Antibody Fv designs against a MafI family immunity protein

The target, a MafI family immunity protein from Enterobacteriaceae, possibly a single domain of it: MDIKYKEIEAKLFELIDMLKTCFTQTELDEVIEFIKYNEYGLALDTVIDIIIEEDKKINNDILNMMIKLSNIMNLDSESLNKKMIAYIL

The starting Fv: VH: EVQLQQSGAELVRPGASVKLSCTASGFTFTKYYFHWVKQRPEQGLEWIGRIFPQAGIIRYAPKFQDKATITADTSSNTAYLQLSSLTSEDTAVYYCTRSRQSRANILAYWGQGTTLTVSS VL: DIQMTQTTSSLSASLGDRVTISCRASQDISGYINWYQQKPDGTVKLLIYYASRLQSGVPSRFSGSGSGTDYSLTISNLEQEDIATYFCQQYYSRLLTFGGGTKLEIK

Folding the sequences together gives this model.
């Protein structure tokens, strides 16, 4: 595994630990399944989709980790931030 | 409008194979899980498995691991269920259902069902 | 495997009645249960998810409750269109399993 992908995977599991405060076990298990298949982009997309669809409220630490992951993966962090504004405590 | 259109009724001989289809319209095919569910007369519903077409990730119920093959073709927006070595136990109605990526195991929309009859 | 038991296979009630359909899981499923309606023509739709959340477009006369191993679907002010078979389904485990169904008829 590339060092970059090891960093992404480690941060994704850190994010999962942070999300235990507001995600159900079943929601987290689906995110973990994408990680197990090395689908790191889909794992982050699933977190975003769950927050929006289930109207989760997240703190700034969770948002900052999601932005870090988006940047490392070369995804659109500005779009992510805009989507999450309505869900911050 | 969301539509899951399933293929028509099938009458097949024991020992043969059959491939059932479920064609999606009215939504982005690759953003959803597609499940297959079996219902025999006088029996409850049995979950066969699911696929997430965007990543090709497939999960089977253990009972169907050696009976069923679930595939999808993203170019035709179609999910498939192939059943092999057919017996009378495979006579049933088969439903295609979908779930959202955020609610993977909540079967929110169902196709009309396909009747499969296995008869000698 | 988690077994889902609907001990009442058939139930008759009158229009306007309040009806409760029960479902028991073989272990604690922590509210990871959905309810489905199957009409006589075979049409299936989701009614309730995560034990008590009403699916969009489903009439408010449907409600879900329960915890642990014991769950219920309640239909208030029963209407003719509610003639159907009702199934519970758990998703606590990776293997989705359904109850045997409760067929509801109107007297």
């Amino acid at each position: 595994m590339d060092i970059k992908y090891k960093e992404i995977e480690a941060k994704l599991f850190e994010l999962i630990d942070m999300l235990k405060t507001c995600f159900t076990q079943t929601e987290l298990d689906e995110v973990i399944e994408f990680i197990k298949y090395n689908e790191y982009g889909l794992a982050l997309d699933t977190v975003i989709d769950i927050i929006i669809e289930e109207d989760k409220k997240i703190n700034n630490d969770i948002l900052n980790m999601m932005i870090k992951l988006s940047n490392i993966m070369n995804l659109d962090s500005e779009s992510l931030n805009k989507k999450m504004i309505a869900y911050i405590l | 409008e969301v539509q899951l259109q399933q293929s028509g009724a099938e009458l097949v001989r024991p020992g043969a194979s059959v491939k059932l289809s479920c064609t999606a319209s009215g939504f982005t095919f690759t953003k959803y899980y597609f499940h297959w569910v079996k219902q025999r007369p006088e029996q409850g519903l049995e979950w066969i498995g699911r696929i997430f077409p965007q990543a090709g990730i497939i999960r089977y119920a253990p009972k169907f691991q050696d009976k069923a093959t679930i595939t999808a073709d993203t170019s035709s927006n179609t999910a498939y269920l192939q059943l092999s070595s057919l017996t009378s136990e495979d006579t049933a109605v088969y439903y295609c259902t979908r779930s959202r990526q955020s609610r993977a195991n909540i079967l929110a929309y169902w196709g009309q069902g396909t009747t499969l009859t296995v008869s000698s | 495997d988690i077994q889902m038991t609907q001990t009442t296979s058939s139930l008759s009630a009158s229009l306007g009645d309040r009806v409760t359909i029960s479902c028991r899981a073989s272990q604690d499923i922590s509210g990871y249960i959905n309810w489905y309606q199957q009409k006589p023509d075979g049409t299936v739709k989701l009614l309730i998810y995560y034990a008590s959340r009403l699916q969009s477009g489903v009439p408010s006369r449907f409600s879900g409750s329960g915890s642990g191993t014991d769950y219920s679907l309640t239909i208030s002010n029963l209407e003719q269109e509610d003639i159907a078979t009702y199934f519970c389904q758990q998703y606590y485990s990776r293997l989705l399993t359904f109850g045997g169904g409760t067929k509801l008829e109107i007297k």

The site is mostly helical and strongly acidic, with E30, E33, E39, D45, D49, E53 and E54 alongside the hydrophobic F34, Y37, L42 and I50. Binder residues are prefixed H: or L: and numbered sequentially along each chain; target residues have no prefix. At the start, CDR-H2 covers F34, Y37 and L42, CDR-H3 reaches from E30 to E54, and the light chain meets T24, T26, E33 and E54.

All structures and binding effects here come from prediction, with no laboratory measurement behind them. Each design mutates the incumbent, the best so far, and is compared with it.

Consider H:Q54M with H:R100Y, which is predicted to worsen binding greatly. H:Q54 in CDR-H2 only grazes L42, while H:R100 in CDR-H3 forms a salt bridge with E53. The variant has no reliable pose, so losing that charge pair is only a possible cause.

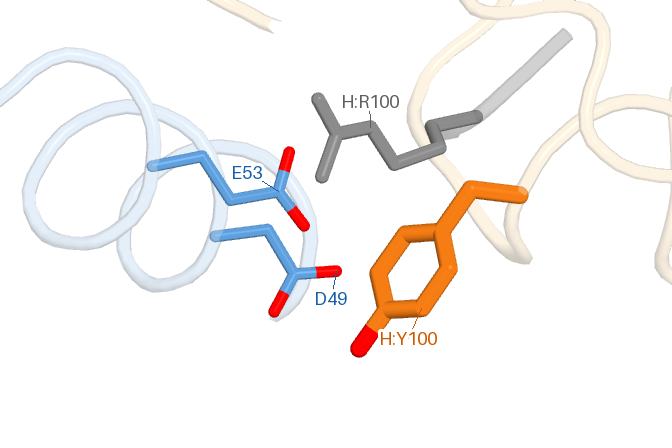
H:R100Y near D49 and E53, with the old side chain gray, the new one orange and target residues blue. Throughout, dashed lines are the polar contacts of just the one model drawn; the text counts only contacts that most of the models share.

The variant carrying H:R103K and L:Y91V is predicted to bind less tightly than the incumbent. Lysine keeps the salt bridge to E54 but loses arginine's packing there and its hydrogen bond to the E53 backbone. In CDR-L3, the smaller valine hardly reaches T26, and L:Y32 also comes away from that residue. Either mutation could be responsible.

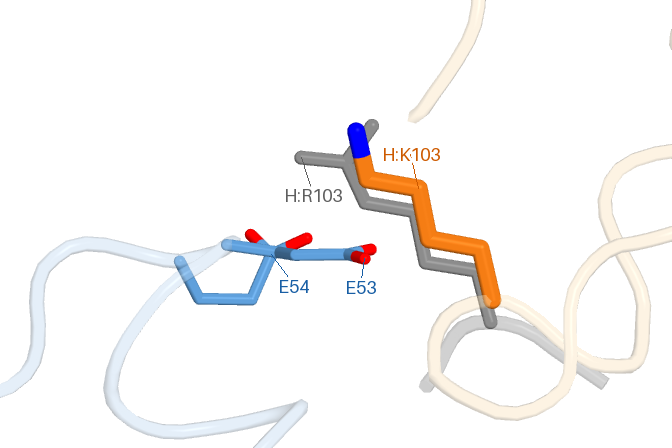
H:R103K beside E53 and E54.

With H:A55F and H:R100Y applied, predicted binding is sharply reduced. A bulky ring replaces the CDR-H2 alanine lying against E39, and the charge facing E53 is again removed. No dependable pose emerges to separate the two effects.

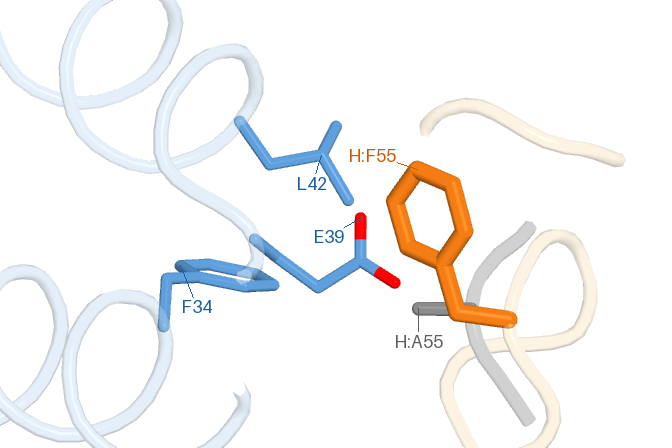
H:A55F laid onto the earlier design's pose, with F34, E39 and L42.

Once H:Y33R and L:Y91F are made, the modelled interaction is severely undermined. H:Y33 in CDR-H1 lightly touches E30 and F34, and L:Y91 rests on T26. Arginine might seem suited to E30, but the complex cannot be placed with confidence, so neither the new charge nor the missing L:Y91 hydroxyl can be singled out.

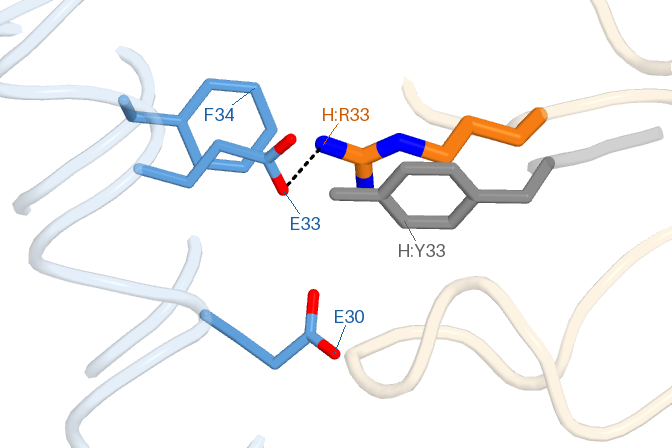
H:Y33R among E30, E33 and F34.

Consider H:A55Y alone, which is expected to make binding far worse. Tyrosine keeps the contact with E39, adds a hydrogen bond to it and reaches L42. Elsewhere, CDR-H3 gains some contacts and sheds others, and L:R94 loses its salt bridge to E33. The ring may shift how the Fv sits, at a cost that its local gains do not repay.

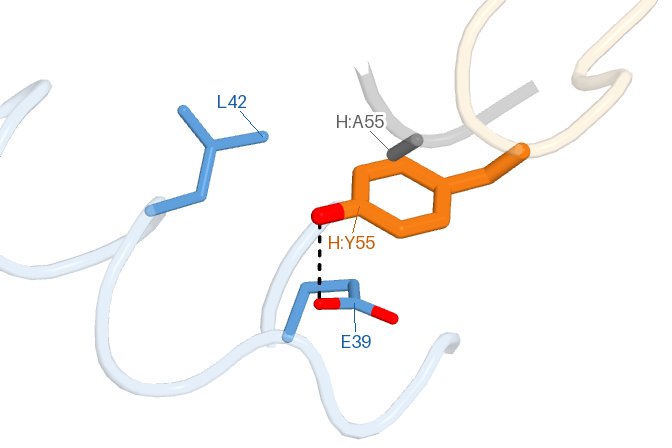
H:A55Y with E39 and L42.

The variant combining H:R100Y and H:A104H is predicted to bind much less tightly. H:Y100 finds no lasting partner in place of the E53 salt bridge. Histidine extends alanine's contact with E30 to F34 and hydrogen-bonds to E30. H:R103 now pairs with E53 but loses its backbone hydrogen bond, and H:Q101 loses its bond to T46. H:R100Y has accompanied a large drop with three different partners, which makes it the likelier cause.

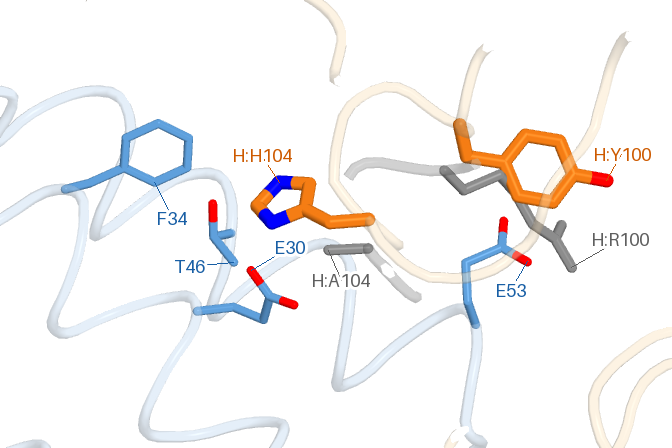
H:A104H and H:R100Y with E30, F34, T46 and E53.

With H:Y33F and L:A51T applied, predicted binding is enhanced, and this design becomes the incumbent. Without the hydroxyl, the H:33 ring settles against F34, a natural hydrophobic pairing, although H:R103 loses its packing against E54. L:51 in CDR-L2 makes no persistent target contact as either residue. The ring contact is a plausible explanation, but neither mutation is tested alone.

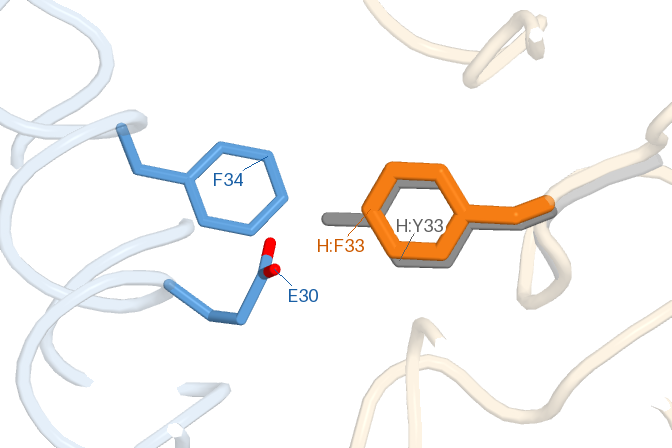
H:Y33F beside E30 and F34.

Once L:Y92T and L:R94L are made in CDR-L3, the modelled interaction is weakened. L:92 only brushes T26 before and after. Leucine cannot replace the salt bridge from L:R94 to E33 and merely skims E30 and E33, while H:R50 loses its own bridge to E33. Leaving this carboxylate with fewer partners probably contributes.

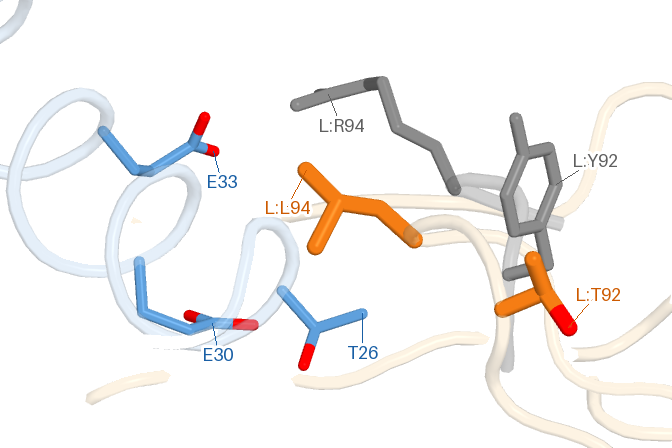
L:R94L and L:Y92T with T26, E30 and E33.

Consider L:Y32E in CDR-L1, which is predicted to improve binding and is carried forward. Tyrosine lies against T24 and T26 and hydrogen-bonds to the Q25 backbone. Glutamate concentrates on T26, keeping the packing and adding a hydrogen bond, while H:R59 gains a salt bridge to E30. An acid can apparently suit this acidic target where it faces a neutral hydrogen-bond donor.

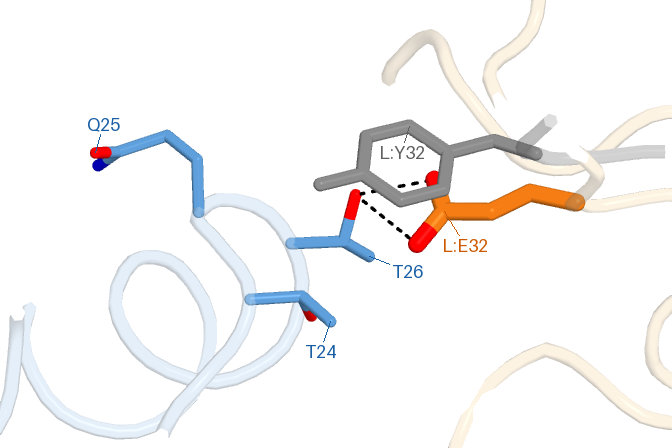
L:Y32E with T24, Q25 and T26.

The H:R100K variant is predicted to bind far less tightly than the incumbent. Lysine retains the charge that pairs with E53, yet no trustworthy pose results. Taken with the tyrosine variants, this suggests that the position needs arginine's reach or its broad guanidinium group as well as its charge.

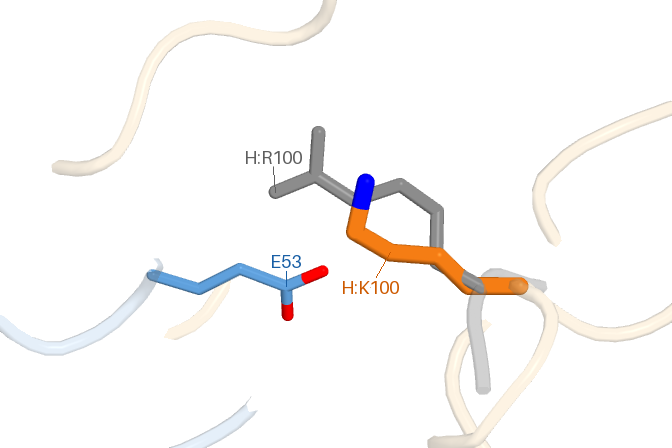
H:R100K near E53.

With H:R59K applied in CDR-H2, predicted binding is reduced. Arginine bridges both E30 and E33, whereas lysine engages only E33, and H:R50 loses its pairing with that residue. A guanidinium seems better able to serve neighbouring carboxylates than a compact amine.

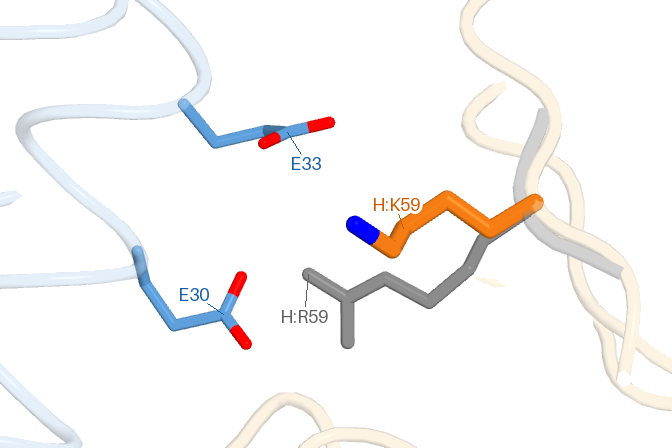
H:R59K with E30 and E33.

Once L:G31S is made, the modelled interaction is about as strong as before, and the incumbent stays. Neither residue at this CDR-L1 position holds a target contact. The adjacent L:E32 gains a hydrogen bond to T24, with no clear benefit.

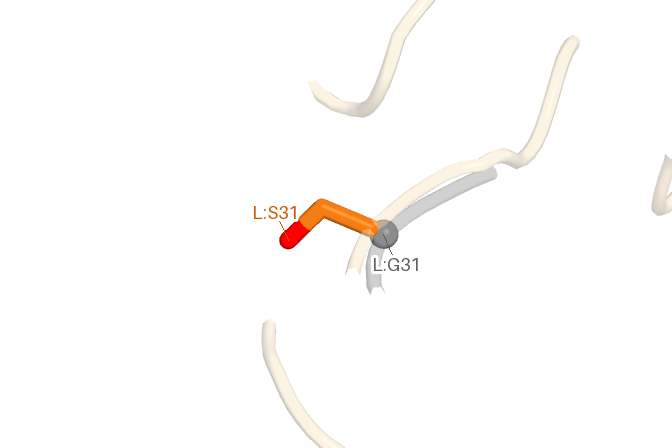
L:G31S, with no target residue close enough to be drawn.

Consider H:A55K with L:E32Q, which is predicted to worsen binding greatly. Lysine adds a salt bridge to E39, and glutamine keeps the hydrogen bond to T26 but not the packing. H:K31 loses a salt bridge that it makes to D45 in the incumbent, and H:S102 comes off E53. The mutations are confounded, but a larger H:55 again gains a local interaction in a poorer design.

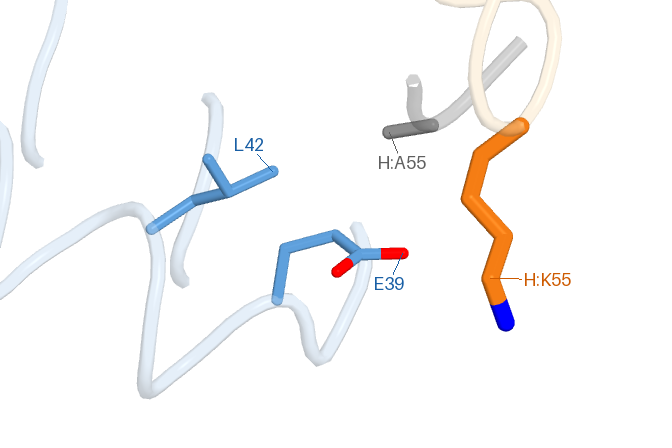
H:A55K with E39 and L42.

The L:L96P variant is expected to bind less tightly than the incumbent. This CDR-L3 position has no stable target contact either way, yet the heavy chain loses the H:K31 bridge to D45 and the links from H:R59 and H:N105 to E30. Proline may distort the loop and disturb its support of the heavy chain.

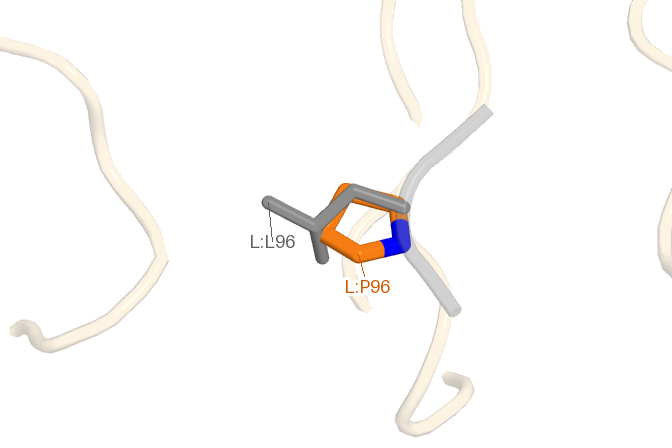
L:L96P, with no target residue near enough to be shown.

With H:F33N and H:Q101A applied, predicted binding falls steeply. The mutations remove the ring against F34 and the CDR-H3 amide that, in the incumbent, hydrogen-bonds to D45 and T46. Either loss could matter, and there is no credible pose to tell them apart.

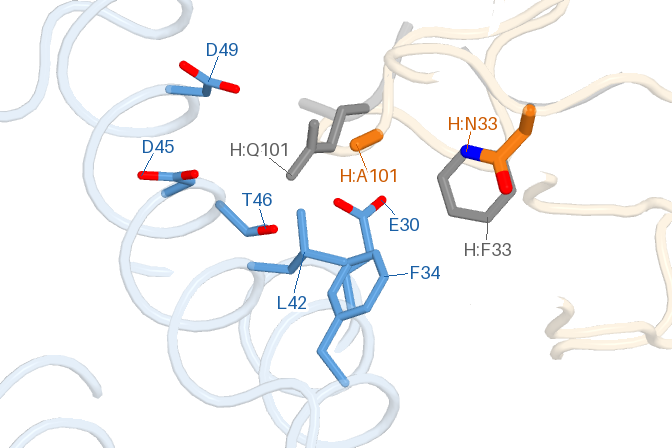
H:Q101A and H:F33N with E30, F34, D45 and T46.

Once H:F29D and H:F33Y are made, the modelled interaction is strengthened, giving a new incumbent. H:29 in CDR-H1 has no sustained target contact before or after, and the restored tyrosine again only grazes E30 and F34. H:Q101 gains packing against T46, while H:K31 loses its bridge to D45. These contacts do not explain the gain. An indirect effect of H:D29 on the loop is possible but not isolated, and phenylalanine at H:33 appears dispensable.

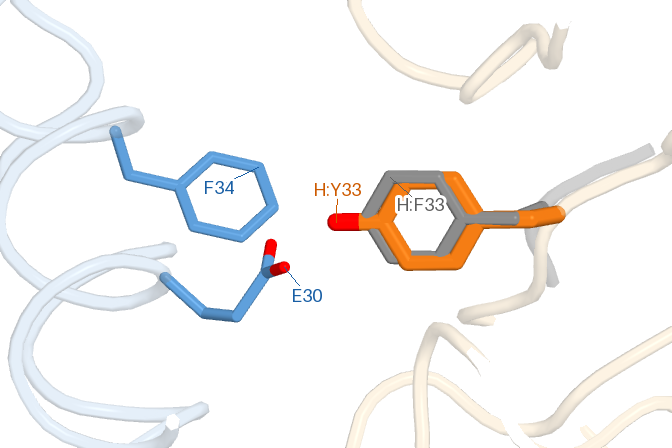
H:F33Y beside E30 and F34.

Consider H:Q101E with L:E32D, which is predicted to make binding far worse. Beforehand, H:Q101 lies against and hydrogen-bonds to T46, and L:E32 does the same with T26. The variant yields no reliable pose. A new negative charge near D45 and D49 may be repelled, and aspartate may be too short for T26.

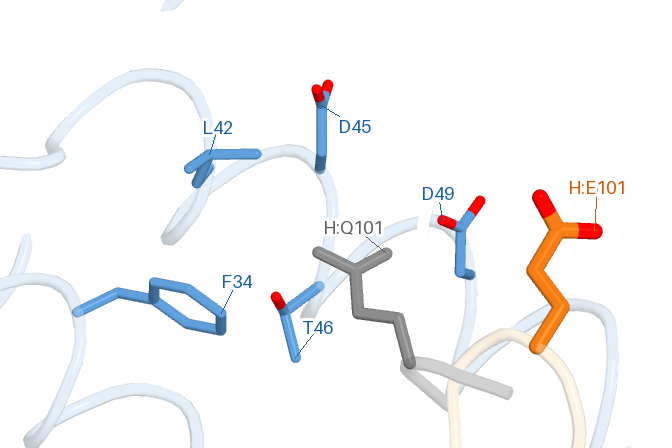
H:Q101E laid onto the earlier design's pose, with D45, T46 and D49.

The best design overall carries H:F29D, L:Y32E and L:A51T, with H:33 back at tyrosine. It is predicted to bind far better than the start, through a confidently modelled interface.

Its sequence: VH: EVQLQQSGAELVRPGASVKLSCTASGFTDTKYYFHWVKQRPEQGLEWIGRIFPQAGIIRYAPKFQDKATITADTSSNTAYLQLSSLTSEDTAVYYCTRSRQSRANILAYWGQGTTLTVSS VL: DIQMTQTTSSLSASLGDRVTISCRASQDISGEINWYQQKPDGTVKLLIYYTSRLQSGVPSRFSGSGSGTDYSLTISNLEQEDIATYFCQQYYSRLLTFGGGTKLEIK

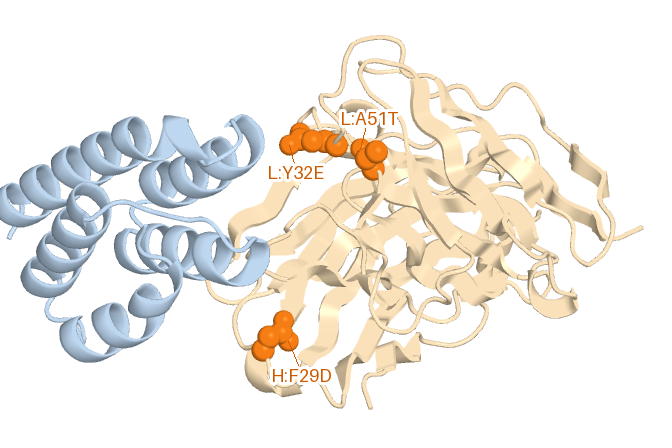
The whole final complex, with the target pale blue, the binder pale orange and side chains that differ from the start as orange spheres.

The predictions favor a binder that meets this target's glutamates with arginines: H:R50 and H:R59 at E30 and E33, H:R100 and H:R103 at E53 and E54, and L:R53 at E54. Lysine is a poorer substitute at H:59 and especially at H:100. H:F52 and H:I57 supply hydrophobic cover for F34, Y37 and L42, with H:K31 reaching D49 and either tyrosine or phenylalanine accommodated at H:33. The threonines take polar partners, glutamine at H:101 for T46 and glutamate at L:32 for T26. Only the latter is a gain shown in isolation.

The predictions also favor keeping H:55 small and avoiding proline at L:96. Less certainly, because these mutations come in pairs, they argue against an acid at H:101 and against removing the charge at L:94. An added hydrogen bond or salt bridge is no assurance of better predicted binding when contacts elsewhere give way.